Biochemist: A glutamate on one helix faces both a tyrosine and an arginine of our starting nanobody. It belongs to the target, an HTH arsR-type domain-containing protein from Oscillospiraceae.

The target sequence is MANPAKDAAALCALLANENRMVILCHLMTGPMNVGQLHKRLKGITQSALSQHLTLLRANRIVECDKQGQSMVYKIVDQRAIRLIETVEEIFLLKAAAGMPPDGETNERK

The starting binder is EVQLVESGGGLVQPGGSLRLSCAASGFTVSSYAMAWFRQAPGKEREGVSGIASLYGSTYYADSVKGRFTISSDNAKNTVYLQMNSLRPEDTAVYYCARGYRSPDYWDRPSDMLYWGKGTLVTVSS

The two are predicted to dock like this:
């Protein structure tokens, strides 16, 4: 009847990308526009970021709403929310209390 | 499965007190902004109080400041709303909600990801 293994594999495939994972983790902090996300995602072009957001939106993992003069993204898929929560618990919150460091605590920040 | 179950509502006289509880399962309350909302008959749902344990912060609507206290017991994964000096205008269904990790817009229903079913509080002589 339903094929939960296939549905699960498809959702996991959408999350199986370093940049998309980081995007979704930031959106767990709160809704953000492209500029806000781009500032938090060092080493990615805005064009590449927009392509990831387009993919996530096309698969209804996120949606985009107008707030004032900007388009704001938010996670809407409850399954993705649960998976990101688990990833953050296992890898991100345990490894870095709060924001992940950039690997150094010198003056470069 | 994420669930939020409110309890502690009831009938109380003006000037009285109630403590509402929001028992959470499927996530850790200390990791998210948690908020209480209320909806009186014929009115829109409004934010009452919020707590964001990651930020060490609590928030209150002006109408309840000094009378209501939000808190959490992270070991029990439960959020509380202590309501003192209750007034008839506090009569409403009270809802527990979980937002994002940041408490920005803690009082906006559209920023809440999960809702409880509500518990009724009636303040009447």

Structural biologist: All structures and binding effects here are predicted by a model, and none is an experimental finding. Numbering runs sequentially along each chain, without an antibody scheme. Each round makes replacements in the best binder so far, the parent sequence.

Biochemist: Take arginine in place of Tyr32 in CDR1 and histidine in place of Arg98 in CDR3. Both originals meet target Glu85, by hydrogen bond and salt bridge respectively. Would weaker binding be expected?

Structural biologist: Yes, weaker binding is predicted, and no reliable pose emerges. Histidine, mostly neutral, may serve the glutamate poorly, but either replacement could be responsible.

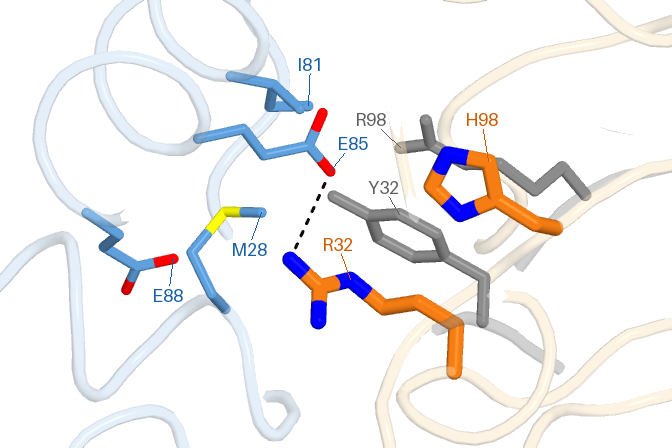
Arginine at 32 and histidine at 98 near target Glu85, with old side chains gray, new ones orange and target residues blue. These views use one predicted model apiece and draw its polar contacts as dashes; a bond that most other predictions lack is treated as absent in the text.

Biochemist: Judge arginine in place of Tyr32 with phenylalanine in place of Tyr114, a CDR3 residue that packs against and hydrogen-bonds to target Gln78. Does binding drop?

Structural biologist: Yes, predicted binding drops, and the pose is uncertain. Suspicion falls on Arg32, which both variants share.

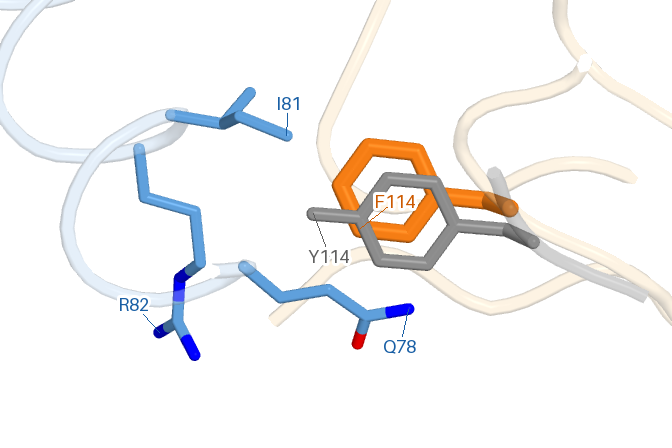
Phenylalanine in place of Tyr114, near target Gln78, Ile81 and Arg82.

Biochemist: Binder Arg101, in CDR3, forms a salt bridge with target Glu88 and pairs its backbone with that of target Met28. Is binding lost with glycine in its place?

Structural biologist: Yes, modelled binding declines, with no dependable pose. Glycine gives up the charge and may loosen the loop.

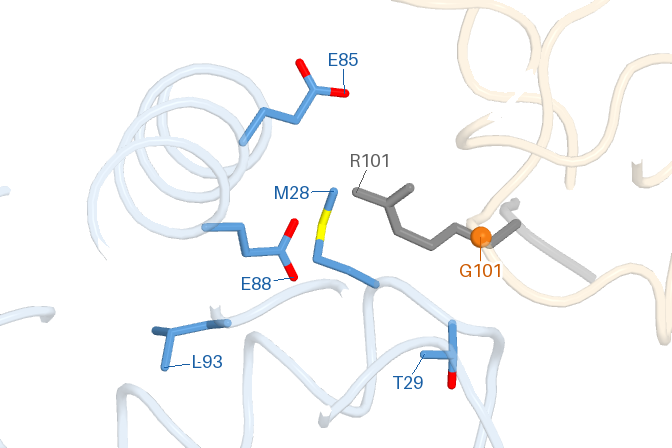
Glycine in place of Arg101, near target Met28 and Glu88.

Biochemist: Compared with the parent sequence, does phenylalanine in place of that salt-bridging Arg101 improve binding?

Structural biologist: No, predicted binding declines, again without a trustworthy pose. Bulk apparently cannot substitute for a positive charge near target Glu88.

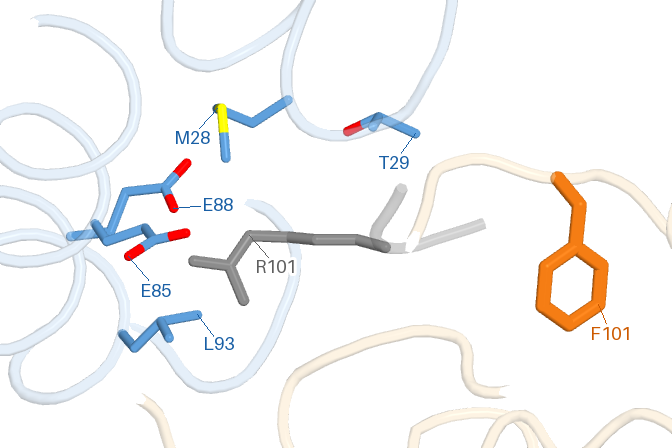
Phenylalanine in place of Arg101, laid onto the parent's pose near target Met28 and Glu88.

Biochemist: Would weaker binding be expected with only phenylalanine in place of Tyr114, the partner of target Gln78?

Structural biologist: No, better binding is predicted, and this becomes the parent sequence. The pose shifts, the ring lies against target Gln78 and Ile81, and binder Ser110 gains a hydrogen bond to target Lys74. This patch of helix seems to prefer nonpolar ring surface to a hydroxyl.

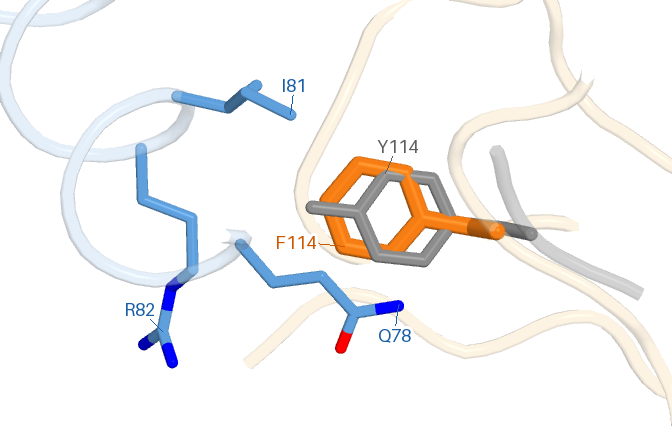
Phenylalanine in place of Tyr114, beside target Gln78 and Ile81.

Biochemist: Judge tyrosine in place of Asp111, which forms a salt bridge from CDR3 to target Lys74. Does binding drop?

Structural biologist: No, it climbs in the prediction, so Tyr111 is carried forward. It rests on target Pro31 and hydrogen-bonds to target Asp65 and Gln67, which probably outweighs the salt bridge. Binder Tyr100 gains packing and a hydrogen bond with target Ile75, and binder Arg101 a backbone bond with target Thr29. Some contacts go, including that recent bond from Ser110.

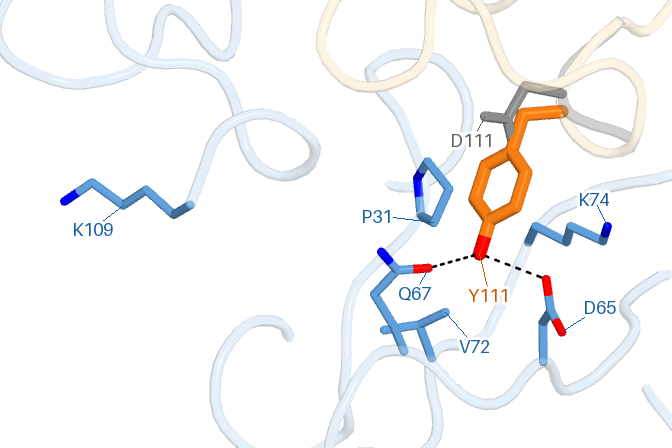
Tyrosine in place of Asp111, near target Pro31, Asp65, Gln67 and Lys74.

Biochemist: Is binding lost with phenylalanine in place of Tyr55, the CDR2 residue lying against target Pro100?

Structural biologist: Yes, computed binding declines sharply. The new ring keeps no steady target contact, and binder Tyr32 comes away from target Met28. The hydroxyl may help position the ring, though the contacts don't show how.

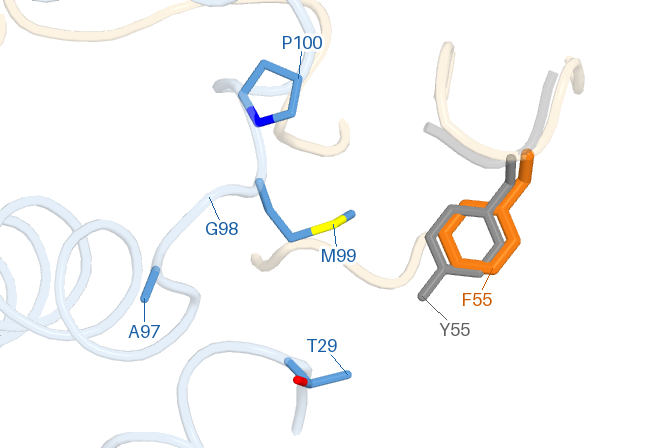
Phenylalanine in place of Tyr55, near target Met99 and Pro100.

Biochemist: Against the parent sequence, is binding improved by histidine in place of Tyr111, which touches target Pro31, Asp65 and Gln67?

Structural biologist: No, predicted binding falls steeply, leaving no credible pose. Histidine is plausibly too short to cover the proline and reach both polar partners.

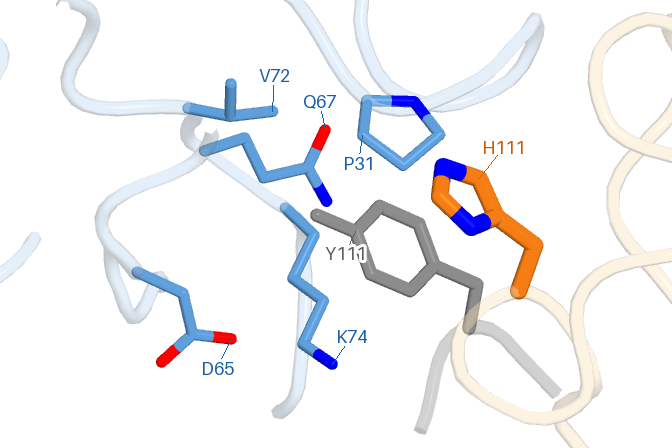
Histidine in place of Tyr111, near target Pro31, Asp65 and Gln67.

Biochemist: Binder Tyr100, in CDR3, nestles against target Met28, Gly30, Pro31 and Ile75, hydrogen-bonding to the isoleucine's backbone. Would weaker binding be expected with leucine in its place?

Structural biologist: Yes, much weaker binding is predicted, and the pose is unresolved. Leucine offers neither the flat ring nor the hydroxyl, and either might matter.

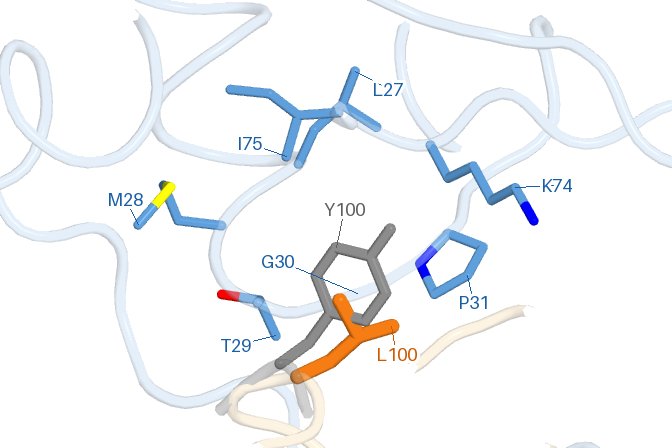
Leucine in place of Tyr100, laid onto the parent's pose near target Pro31 and Ile75.

Biochemist: Judge threonine in place of Ser102 with tyrosine in place of Phe114. The CDR3 serine packs against target Thr29 and pairs backbones with it, while the phenylalanine touches target Gln78 and Ile81. Does binding drop?

Structural biologist: Yes, modelled binding drops heavily. Thr102 keeps the backbone bond without the packing, Tyr114 misses target Ile81, and binder residues 32, 100 and 101 lose contacts with target Met28. Threonine's branch may disturb the loop, adding to the cost of restoring tyrosine.

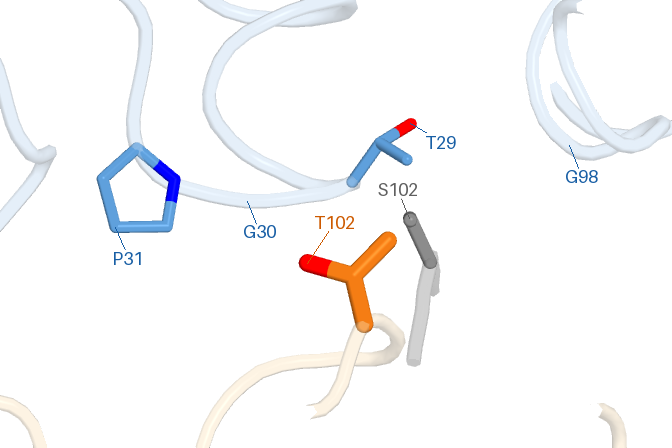
Threonine in place of Ser102, near target Thr29 and Gly30.

Biochemist: Is binding lost with alanines in place of Ser102, beside target Thr29, and Asp104, which has no steady target partner?

Structural biologist: Yes, a large decline is predicted, with no reliable pose. Alanine can still make backbone bonds, so perhaps one or both polar side chains help shape CDR3.

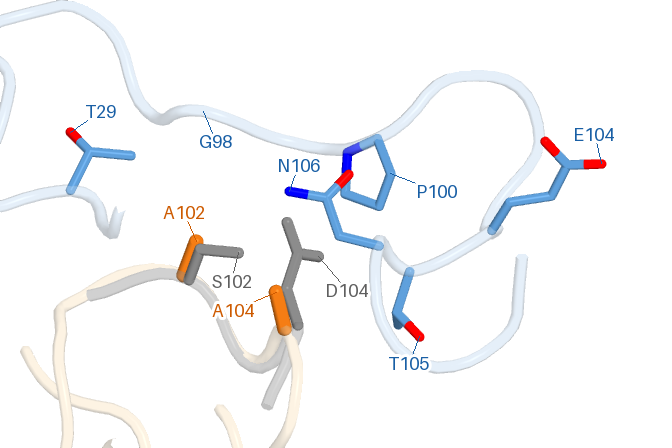
Alanines in place of Ser102 and Asp104, laid onto the parent's pose near target Thr29 and Thr105.

Biochemist: Consider glutamate in place of that unpartnered Asp104, with isoleucine in place of Leu113. This CDR3 leucine touches target Ile81 and has a backbone hydrogen bond with target Gln78. Does binding improve on the parent sequence?

Structural biologist: No, computed binding declines greatly. Ile113 retains both contacts and Glu104 finds none, but the pose shifts. Binder Tyr32 and Tyr100 leave target Met28, and binder Phe114 leaves target Ile81. Branching nearer the backbone might cause this, although the glutamate could contribute.

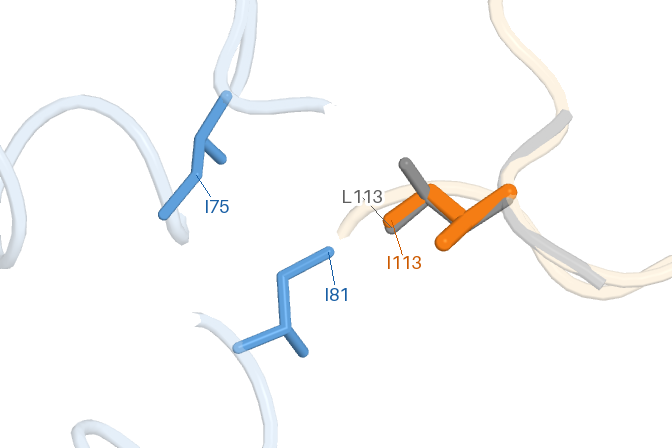
Isoleucine in place of Leu113, near target Ile75 and Ile81.

Biochemist: Take tyrosine in place of Arg98, the salt-bridge partner of target Glu85, and glutamine in place of Tyr111, which spans target Pro31, Asp65 and Gln67. Would weaker binding be expected?

Structural biologist: Yes, far weaker binding is predicted, and the binder cannot be placed with confidence. A charge and a ring disappear together, so their shares are unknown.

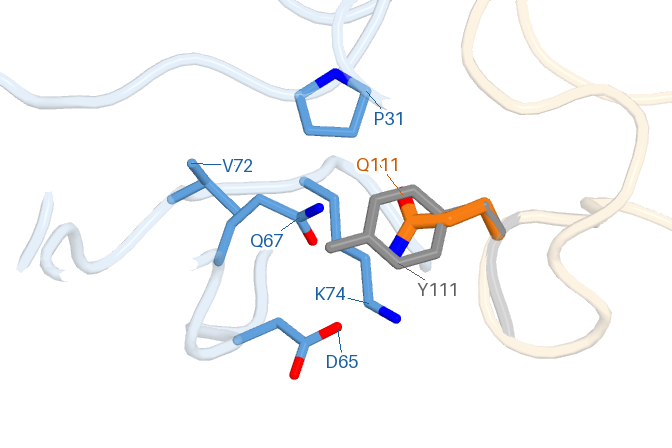
Glutamine in place of Tyr111, laid onto the parent's pose near target Pro31, Asp65 and Gln67.

Biochemist: Judge phenylalanine in place of Tyr32, which lies against target Met28 and Glu85 and hydrogen-bonds to the latter. Does binding drop?

Structural biologist: Yes, it drops sharply in the model. The ring keeps both packing contacts, pointing to the bond between hydroxyl and carboxylate as the important loss.

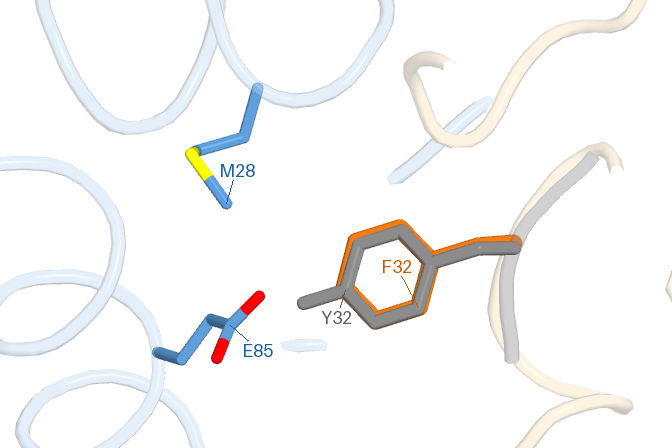
Phenylalanine in place of Tyr32, beside target Met28 and Glu85.

Biochemist: Is binding lost with asparagine in place of Asp107 and tryptophan in place of Phe114? The CDR3 aspartate has no regular target contact, and the phenylalanine covers target Gln78 and Ile81.

Structural biologist: No, a large gain is predicted, and both replacements enter the parent sequence. Trp114 keeps those contacts and reaches target Arg82, while Asn107 remains unpartnered. The broader ring is a likely reason, but removing the negative charge may also help.

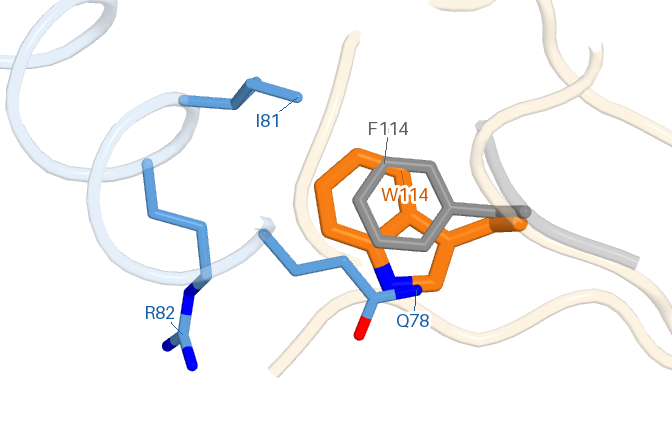
Tryptophan in place of Phe114, beside target Gln78, Ile81 and Arg82.

Biochemist: Compared with this parent sequence, is binding improved by valine in place of Leu113, which contacts target Gln78 and Ile81?

Structural biologist: No, expected binding declines steeply, without a convincing pose. Valine, like isoleucine, branches next to the backbone, a shape this position may tolerate poorly.

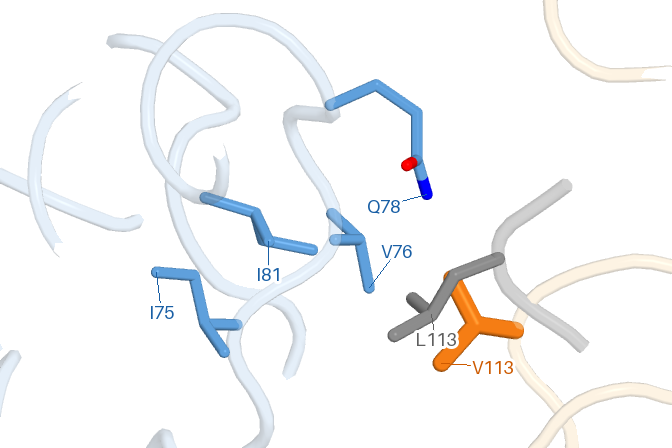
Valine in place of Leu113, near target Gln78 and Ile81.

Biochemist: Would weaker binding be expected with phenylalanine in place of Tyr100, now against target Gly30, Pro31 and Ile75 and bonded to the isoleucine's backbone?

Structural biologist: Yes, much weaker binding is predicted, with the pose in doubt. Together with the leucine result, this suggests that the hydroxyl anchors CDR3 to the target's backbone.

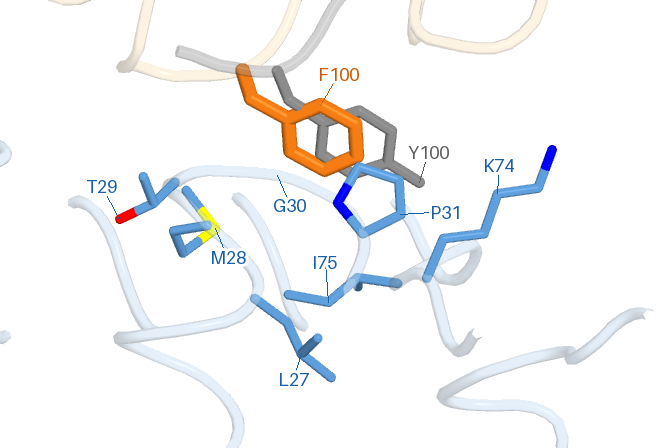
Phenylalanine in place of Tyr100, near target Gly30, Pro31 and Ile75.

Biochemist: Judge glutamine in place of Ser31, which hydrogen-bonds from CDR1 to target Lys94. Does binding drop?

Structural biologist: No, predicted binding holds about steady, and the parent sequence stays. Glutamine only grazes the lysine, so that bond probably contributes little.

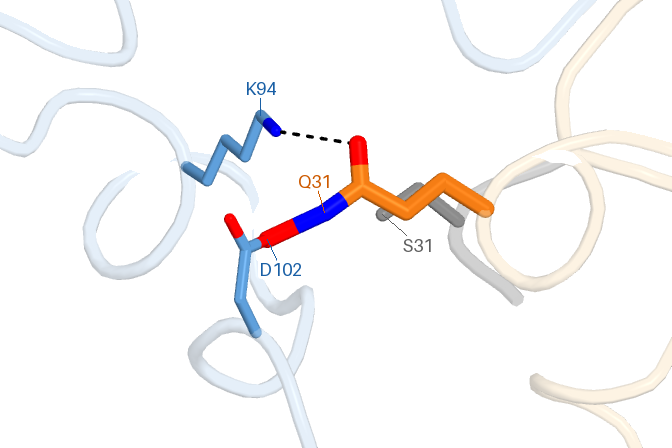
Glutamine in place of Ser31, near target Lys94 and Asp102.

Biochemist: Is binding lost with threonine in place of Arg108, a CDR3 residue that brushes target Gln67 and the target's own Arg108?

Structural biologist: Yes, modelled binding declines. Threonine makes no lasting target contact, and binder Trp114 loses touch with target Arg82. The effect may be indirect, since the arginine's faint contacts hardly explain it.

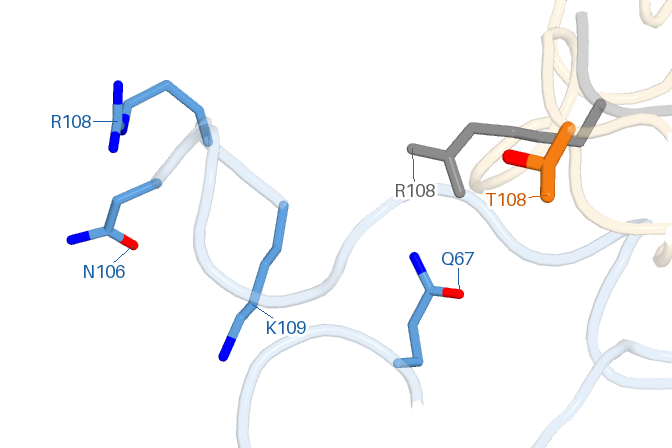
Threonine in place of binder Arg108, near target Gln67 and Arg108.

Biochemist: Which design comes out best overall?

Structural biologist: The one with asparagine in place of Asp107, tyrosine in place of Asp111 and tryptophan in place of Tyr114. It is predicted to bind far better than the start, with a confidently modelled interface.

Its sequence is EVQLVESGGGLVQPGGSLRLSCAASGFTVSSYAMAWFRQAPGKEREGVSGIASLYGSTYYADSVKGRFTISSDNAKNTVYLQMNSLRPEDTAVYYCARGYRSPDYWNRPSYMLWWGKGTLVTVSS

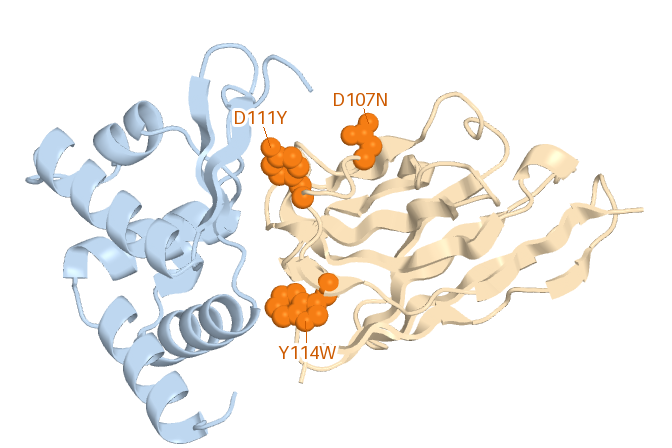
The whole final complex, with the target pale blue, the binder pale orange and side chains differing from the start as orange spheres.

Biochemist: What does this target want from a binder?

Structural biologist: The predictions favor tyrosines that both pack and hydrogen-bond: binder position 32 with target Glu85, 100 with the backbone of target Ile75, and 111 with target Asp65 and Gln67. They also favor tyrosine at 55 against target Pro100, and arginines at 98 and 101 facing target Glu85 and Glu88. Around target Ile81, they prefer leucine at 113 and a broad, largely nonpolar ring at 114, while serine at 102 suits the backbone pairing with target Thr29. The evidence for binder Arg98, Ser102 and Trp114 comes from paired replacements.

They argue against removing those tyrosine hydroxyls, neutralizing those arginines or branching close to the backbone at 113. Even a lightly engaged residue, such as binder Arg108, can be costly to replace.